# Fitting a nanobody to the loops of a pentapeptide repeat protein

The site on this bacterial pentapeptide repeat-containing protein posed a problem of mixed chemistry. Its loops set oily methionines and leucines among amides and charged side chains, and any polar group that a binder covered stood to lose its hydrogen bonds to water.

Target sequence: MEKMRLDGANLQRANFSYAIMQLVNLKGADLMLANLEGAHMHAANLQEANLMLANMQKINLLDADLSGANLQGANLSGAILIKAKFDGATWTDGRICAPGSIGKCL

Starting nanobody (VHH): QVQLVESGGGLVQAGDSLRLSCAASGLTSDDWLMGWFRQAPGREREFVASIDWSGKETYGTDSVKGRFAISRDNAKNTMYLQMNSLKPEDTAVYYCAAVDQRLGPNGRLYWGQGTQVTVSS

Here is the predicted structure of the unmutated complex.
Amino acid sequence: MEKMRLDGANLQRANFSYAIMQLVNLKGADLMLANLEGAHMHAANLQEANLMLANMQKINLLDADLSGANLQGANLSGAILIKAKFDGATWTDGRICAPGSIGKCL
Amino acid sequence: QVQLVESGGGLVQAGDSLRLSCAASGLTSDDWLMGWFRQAPGREREFVASIDWSGKETYGTDSVKGRFAISRDNAKNTMYLQMNSLKPEDTAVYYCAAVDQRLGPNGRLYWGQGTQVTVSS
């Protein structure tokens, strides 16, 4: 799965728990209700992805790009968010992350 | 505006059945995915079951397979969760949720207020 091109893919409810997915291109992908617990997604492209209600516990998003992603209802407990970009994302509580949201939703 | 109202929770004994209802209003189309989530004390909210707008595609988490059935009646804008063979570990606040699937990443997630289910041994 590392470096795979999955942009725009329909991956609702897919099970990627603990998957090795560094550098994967998931721009615009539909990952609603997906299981991403513990997935290794260093530097993945998740721009504009639909992550509503996804299980993202313990996910590694180091340096990943989640600009414009929809994270409503997602579970980010234990996630590694260092250097992750969240500009324009919809956060787990429904708020919109401000420009410059690096590692956190401003 | 979208409003979701759960009902049907209560205190029951292990082995009993309950039927939860989620009455929806303000849905602007038929293309809404609806689902049930639950949150037990001290735990994260977890997925239970979902149903698409047609009522034909349903999904349920492994822990409830064979015991819980989700359905919907689009004429009444109501979703149901039939819960059979209840166990103490099913004790939780049950929430209904809805999202307009046509909007993809632009969709907004709506929640009900929750209904308490308590299963005593």

All structures and binding effects described here were computed, and none was measured. In each round a script edited the template, meaning the best design so far. Numbering is sequential along each chain and follows no antibody scheme.

## Round 1: P105E

With P105E swapped in, the nanobody ended up a weaker predicted binder. Neither the starting design nor this CDR3 variant could be placed reliably on the target, so no contact explained the decline. The template kept its proline.

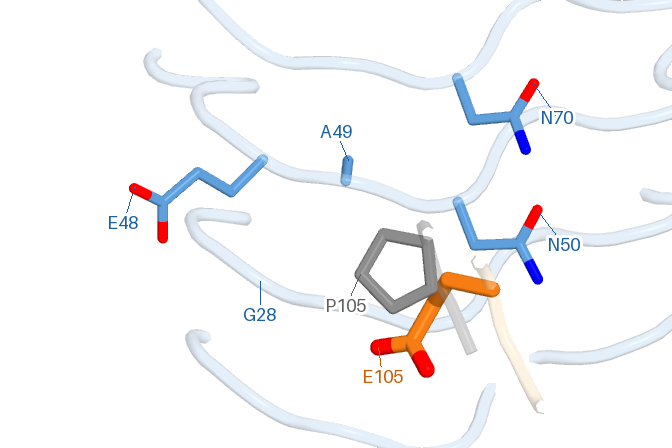
P105E near target E48, N50 and N70, with the old side chain gray, the new one orange and target residues blue. Each close-up shows one of several predicted models, with close polar atoms joined by dashes; only those that persist from model to model count as bonds in the text.

## Round 2: S50D and Y59E

Modeling suggested that, upon S50D and Y59E, the binder gained affinity for the target. A defined complex emerged, in which D50 of CDR2 formed a salt bridge with target R13, while E59 made no lasting contact. Pairing a carboxylate with that arginine plausibly anchored the binder, although neither edit was tested alone. Both entered the template.

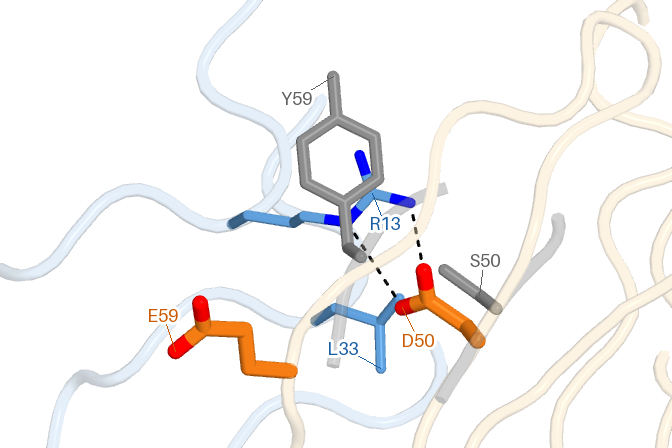
S50D and Y59E with target R13 and L33.

## Round 3: G107S

For predicted binding, G107S was detrimental. In the template, the backbone of G107 in CDR3 hydrogen-bonded to target N70 and Q72. With serine, the binder no longer settled into a clear position. Glycine may have allowed a close approach or a backbone conformation that a side chain hindered, and it was retained.

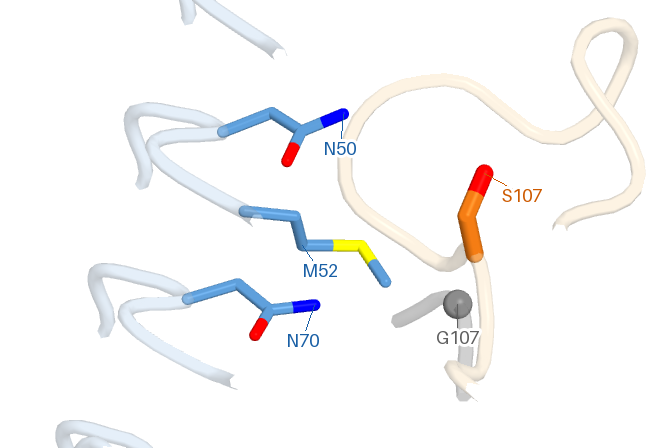
G107S with target N50, M52 and N70.

## Round 4: P105K and G107H

The computed verdict on P105K with G107H was greatly reduced binding. P105 had rested against target E48 and bonded through its backbone to target N70, a partner it shared with G107. The variant had no dependable placement and was dropped. Losing the glycine probably contributed, but the lysine's share could not be separated.

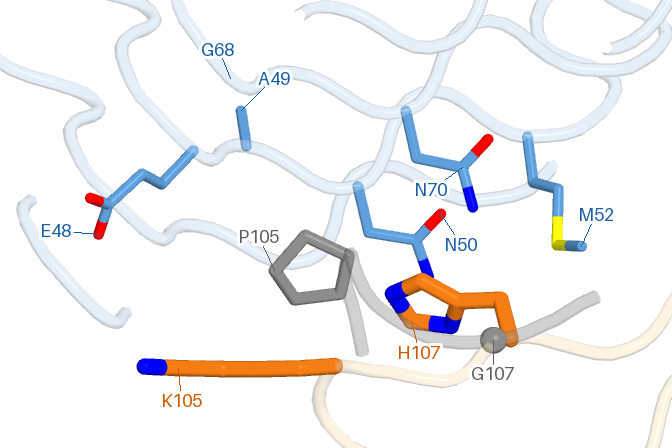
P105K and G107H with target E48, M52 and N70.

## Round 5: P105N

Swapping in P105N gave a stronger binder in the model. Asparagine preserved the packing on target E48 and the backbone bond to N70, and its side chain added hydrogen bonds to the target backbone at G68 and N70. Proline's ring cannot make such bonds, which likely explained the gain. Framework E44 also came to lie against target S77. N105 joined the template.

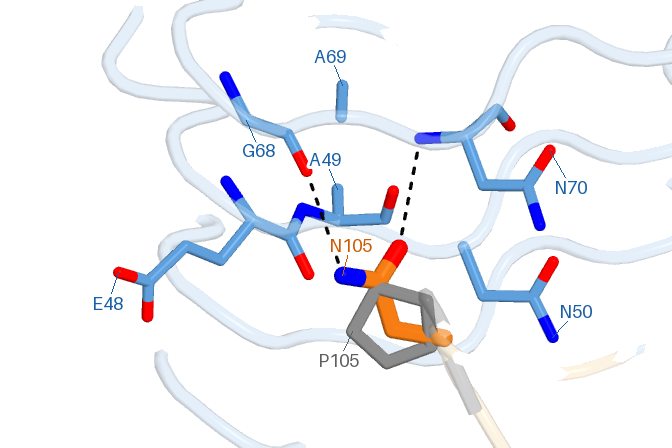
P105N with target E48, G68 and N70.

## Round 6: T58Y and L109V

Upon T58Y and L109V, the binder was predicted to gain affinity. In CDR2, Y58 lay against target R13 as threonine had, though an aromatic ring offers arginine a broader face. In CDR3, V109 kept leucine's packing on target L53 and Q72 and its backbone bond to Q72, and also met target M52. Either edit could have improved the fit, and both were carried forward.

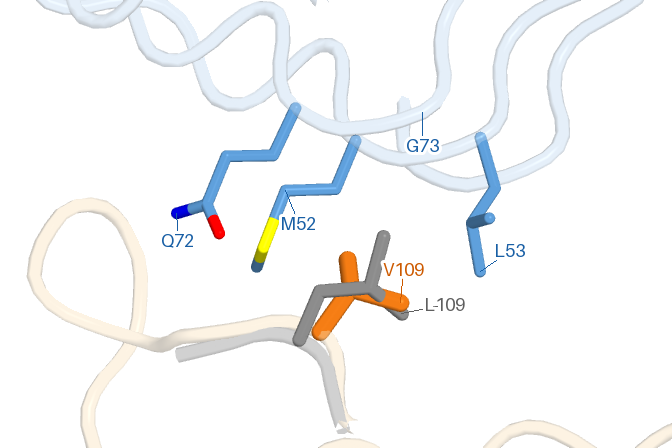
L109V with target M52, L53 and Q72.

## Round 7: N105T and G107A

Together, N105T and G107A were strongly detrimental to modeled binding. The bonds made by the binder's backbone at both positions survived, and A107 touched target M52. However, T105 packed on target A49 and N50 instead of E48, and lacked the bonds that asparagine's side chain had made to the target backbone at E48, G68 and N70. New packing apparently could not repay the loss of the amide and the glycine. Neither edit was kept.

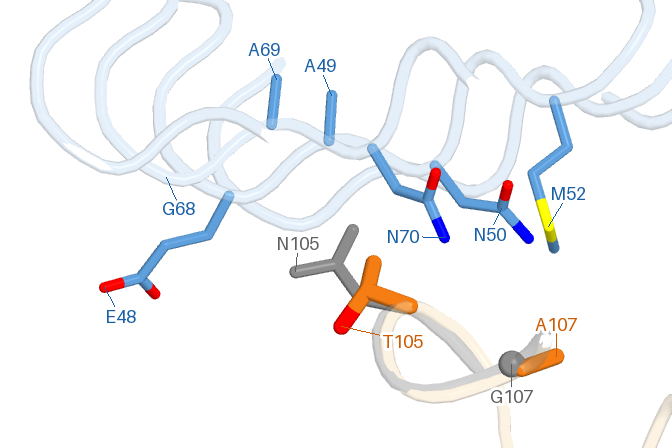
N105T and G107A with target A49, N50, M52 and N70.

## Round 8: K56P

The verdict on K56P was reduced predicted binding. Neither residue at this CDR2 position engaged the target consistently. Contacts even appeared elsewhere, including binder L33 against target M32 and a salt bridge from binder D52 to target R13, so the contacts did not explain the loss. K56 stayed.

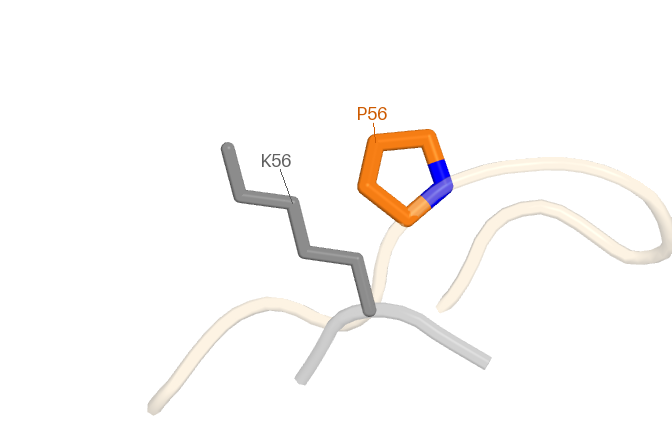
K56P, with no target residue near enough to be drawn.

## Round 9: R108Q

With R108Q swapped in, the nanobody was expected to bind much like the template. Arginine and glutamine at this CDR3 position both merely grazed target M52 and Q72, suggesting that the positive charge added little. The template was unchanged.

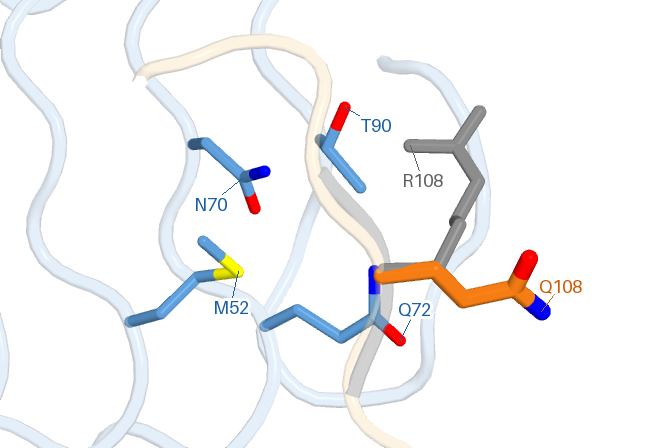
R108Q with target M52, N70 and Q72.

## Round 10: Y58T and Q101R

Modeling indicated that, upon Y58T and Q101R, the binder lost affinity. In CDR3, R101 retained glutamine's hydrogen bond to target Q12 and its packing on M32, but brought a positive charge close to target R13. T58 only brushed that arginine. Repulsion, reduced packing or both seemed to outweigh new contacts elsewhere, among them a salt bridge from binder D52 to R13. The pair was discarded.

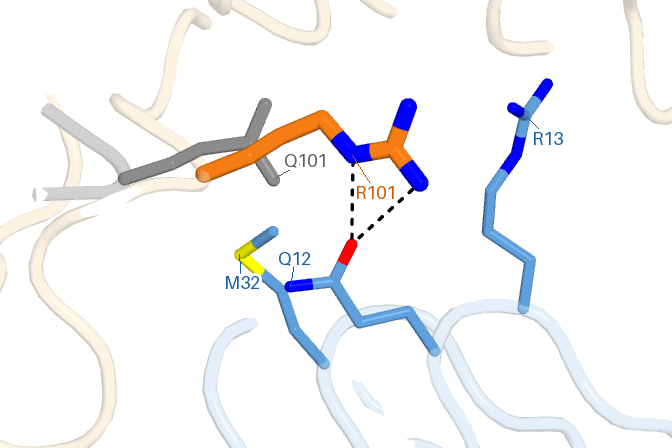
Q101R with target Q12, R13 and M32.

## Round 11: Y58K and G104A

As far as computed binding went, Y58K with G104A was detrimental. K58 still lay against target R13, but replaced a neutral ring with a like charge. A104 in CDR3 skimmed target N50 and M52 as glycine had. Repulsion was a plausible cause, though alanine could also have altered the loop. The template stood.

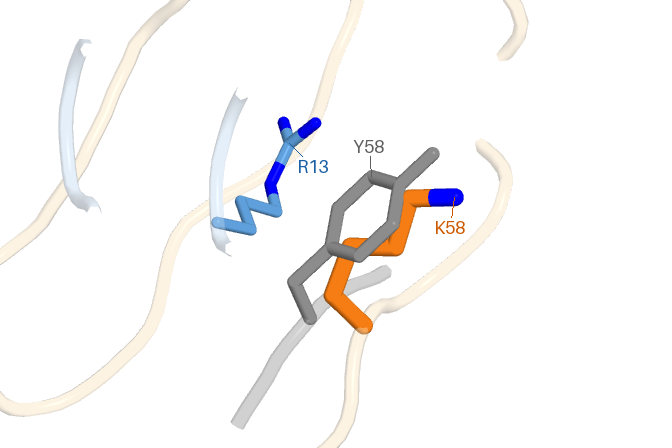
Y58K with target R13.

## Round 12: V99L and Q101H

The prediction for V99L with Q101H was sharply reduced binding. L99 in CDR3 covered target M32 and M52 as valine had, whereas H101 lost both the hydrogen bond to target Q12 and the packing on M32. This pointed toward histidine, without excluding a cost from leucine's extra bulk. Neither edit was adopted.

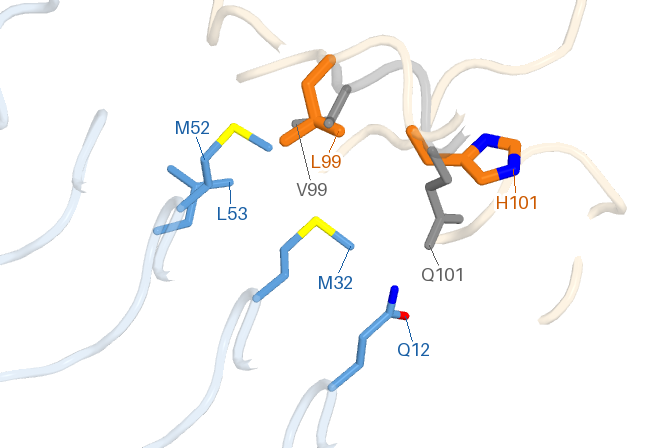
V99L and Q101H with target Q12, M32 and M52.

## Round 13: Y58R and G107L

Swapping in Y58R and G107L left a far weaker predicted binder. Y58 had packed on target R13 and G107 had bonded to target N70 and Q72, but the variant could not be positioned with confidence. Like charge beside R13 and bulk in place of glycine were both credible causes. The edits were set aside.

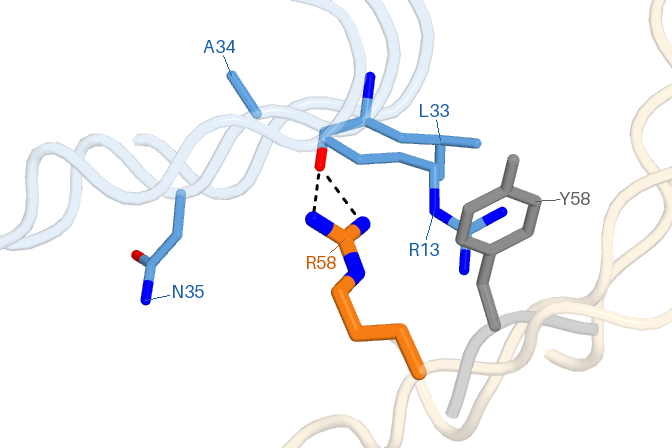
Y58R with target R13, L33, A34 and N35.

## Round 14: D50W and Q101A

Upon D50W and Q101A, the binder lost much of its modeled affinity. Tryptophan could not form the salt bridge to target R13, and alanine's methyl group could not hydrogen-bond to target Q12. No reliable complex emerged, consistent with a need for one or both polar links. The template kept D50 and Q101.

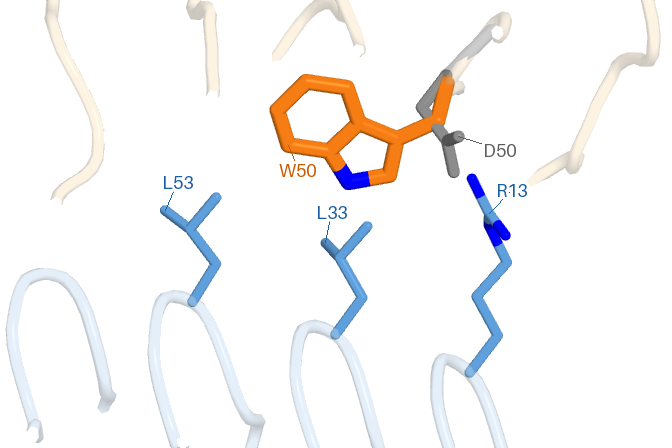
D50W, laid onto the earlier design's pose, with target R13, L33 and L53.

## Round 15: V99M and Q101L

For predicted binding, V99M with Q101L was severely detrimental. V99 had sat against target M32 and M52, and Q101 had linked to target Q12. The variant found no clear seat and was dropped. Although nonpolar side chains generally suit methionines, leucine removed a hydrogen-bonding group, and M99 may have been too long.

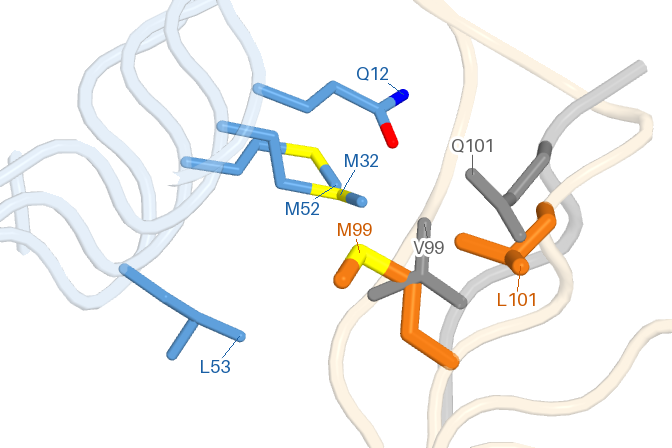
V99M and Q101L with target Q12, M32 and M52.

## Round 16: Y58T and N105P

The computed verdict on Y58T and N105P, both returns to starting residues, was greatly reduced binding. T58 scarcely reached target R13. P105 kept its backbone bond to target N70, but packed on N50 instead of E48 and lost the amide's bonds to the target backbone. New contacts with R13 from binder L33, D52 and K56 evidently did not compensate. Y58 and N105 remained.

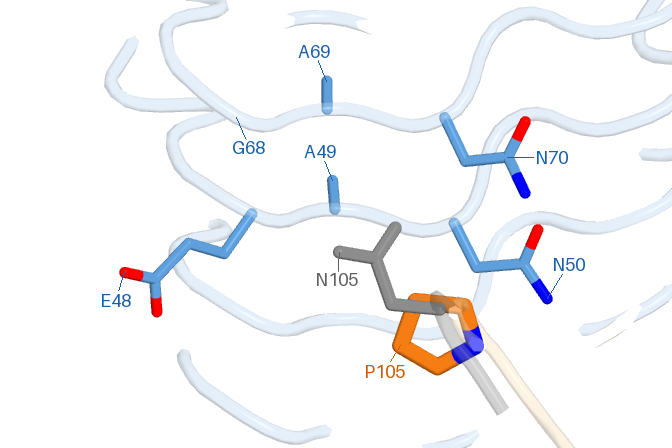
N105P with target E48, N50, G68 and N70.

## Round 17: R108E

With R108E swapped in, the binder ended up weaker in the model. Glutamate touched target M52 and Q72 as lightly as arginine had, but neighboring G107 lost its backbone bond to Q72. Since glutamine had been tolerated, the negative charge may have disturbed the loop indirectly. R108 was kept.

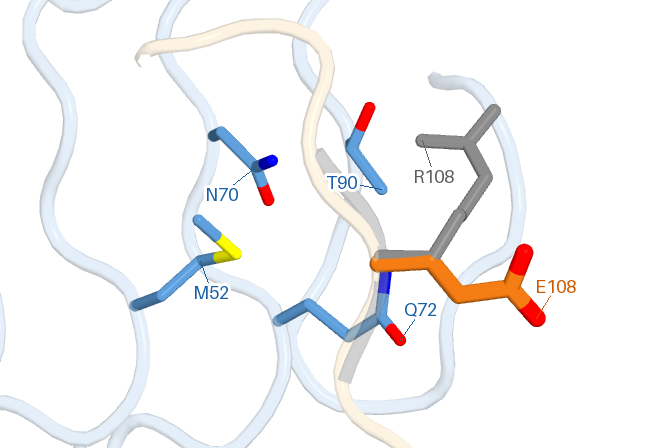
R108E with target M52, N70 and Q72.

## Round 18: E59Y and Q101N

Modeling suggested that, upon E59Y and Q101N, the binder gained affinity. The restored Y59, like glutamate, had no persistent target contact. N101 held the hydrogen bond to target Q12 while giving up the packing on M32. A shorter amide may have made that bond at a lower cost in flexibility, but the contacts alone did not explain the gain or assign it to either edit. Both entered the template.

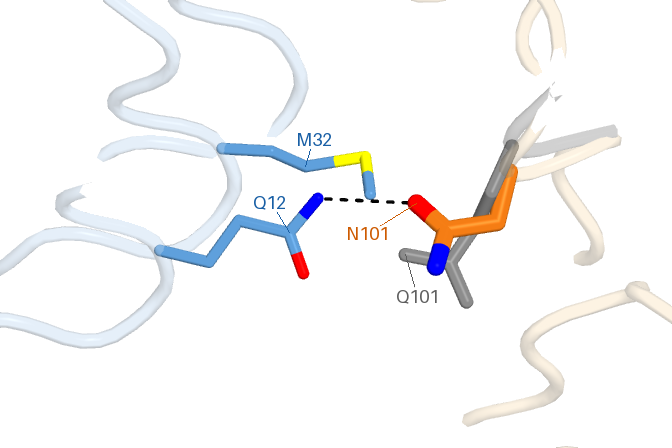
Q101N with target Q12 and M32.

## Round 19: G107N

G107N was highly detrimental to predicted binding. Where glycine's backbone had bonded to target N70 and Q72, asparagine left the binder without a trustworthy placement. As with serine, crowding or an altered backbone conformation was a likely cause. G107 stayed.

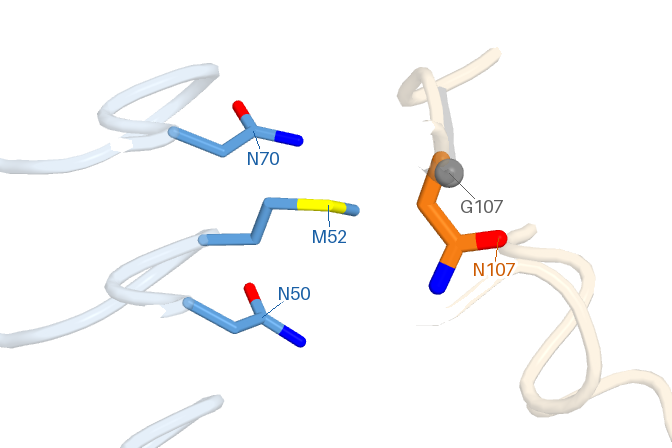
G107N with target N50, M52 and N70.

## The resulting design and the target's preferences

The best design was the template from round 18, carrying S50D, T58Y, Q101N, P105N and L109V. It was predicted to bind far better than the starting nanobody, with a confidently modeled interface.

Final sequence: QVQLVESGGGLVQAGDSLRLSCAASGLTSDDWLMGWFRQAPGREREFVADIDWSGKEYYGTDSVKGRFAISRDNAKNTMYLQMNSLKPEDTAVYYCAAVDNRLGNNGRVYWGQGTQVTVSS

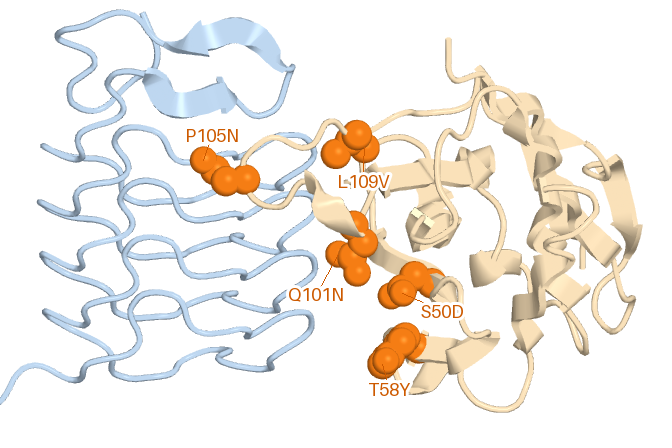
The final complex, with the target pale blue, the binder pale orange and side chains that differ from the start as orange spheres.

Around target R13, the predictions favored a carboxylate at binder position 50 and an aromatic ring at 58, with a short amide at 101 to reach target Q12. Along the target's stretch from G68 to Q72, they favored asparagine at binder position 105 for its bonds to the target backbone, and glycine at 107 for bonding through its own backbone. These last two preferences rested on single edits and were the best supported.

Against target M32, M52 and L53, the predictions favored compact valines at binder positions 99 and 109. Unedited residues completed the modeled interface: binder F37 and W111 covered target L53, binder L33 and F47 covered target L33, binder E44 rested on target N75 and S77, and binder R45 bonded to the backbone of target G73.

The predictions disfavored every replacement tried for binder G107, as well as proline at 56 and glutamate at 108. On the less direct evidence of paired edits, they also argued against positive charge near target R13, larger side chains at binder position 99, and giving up the hydrogen bond to target Q12.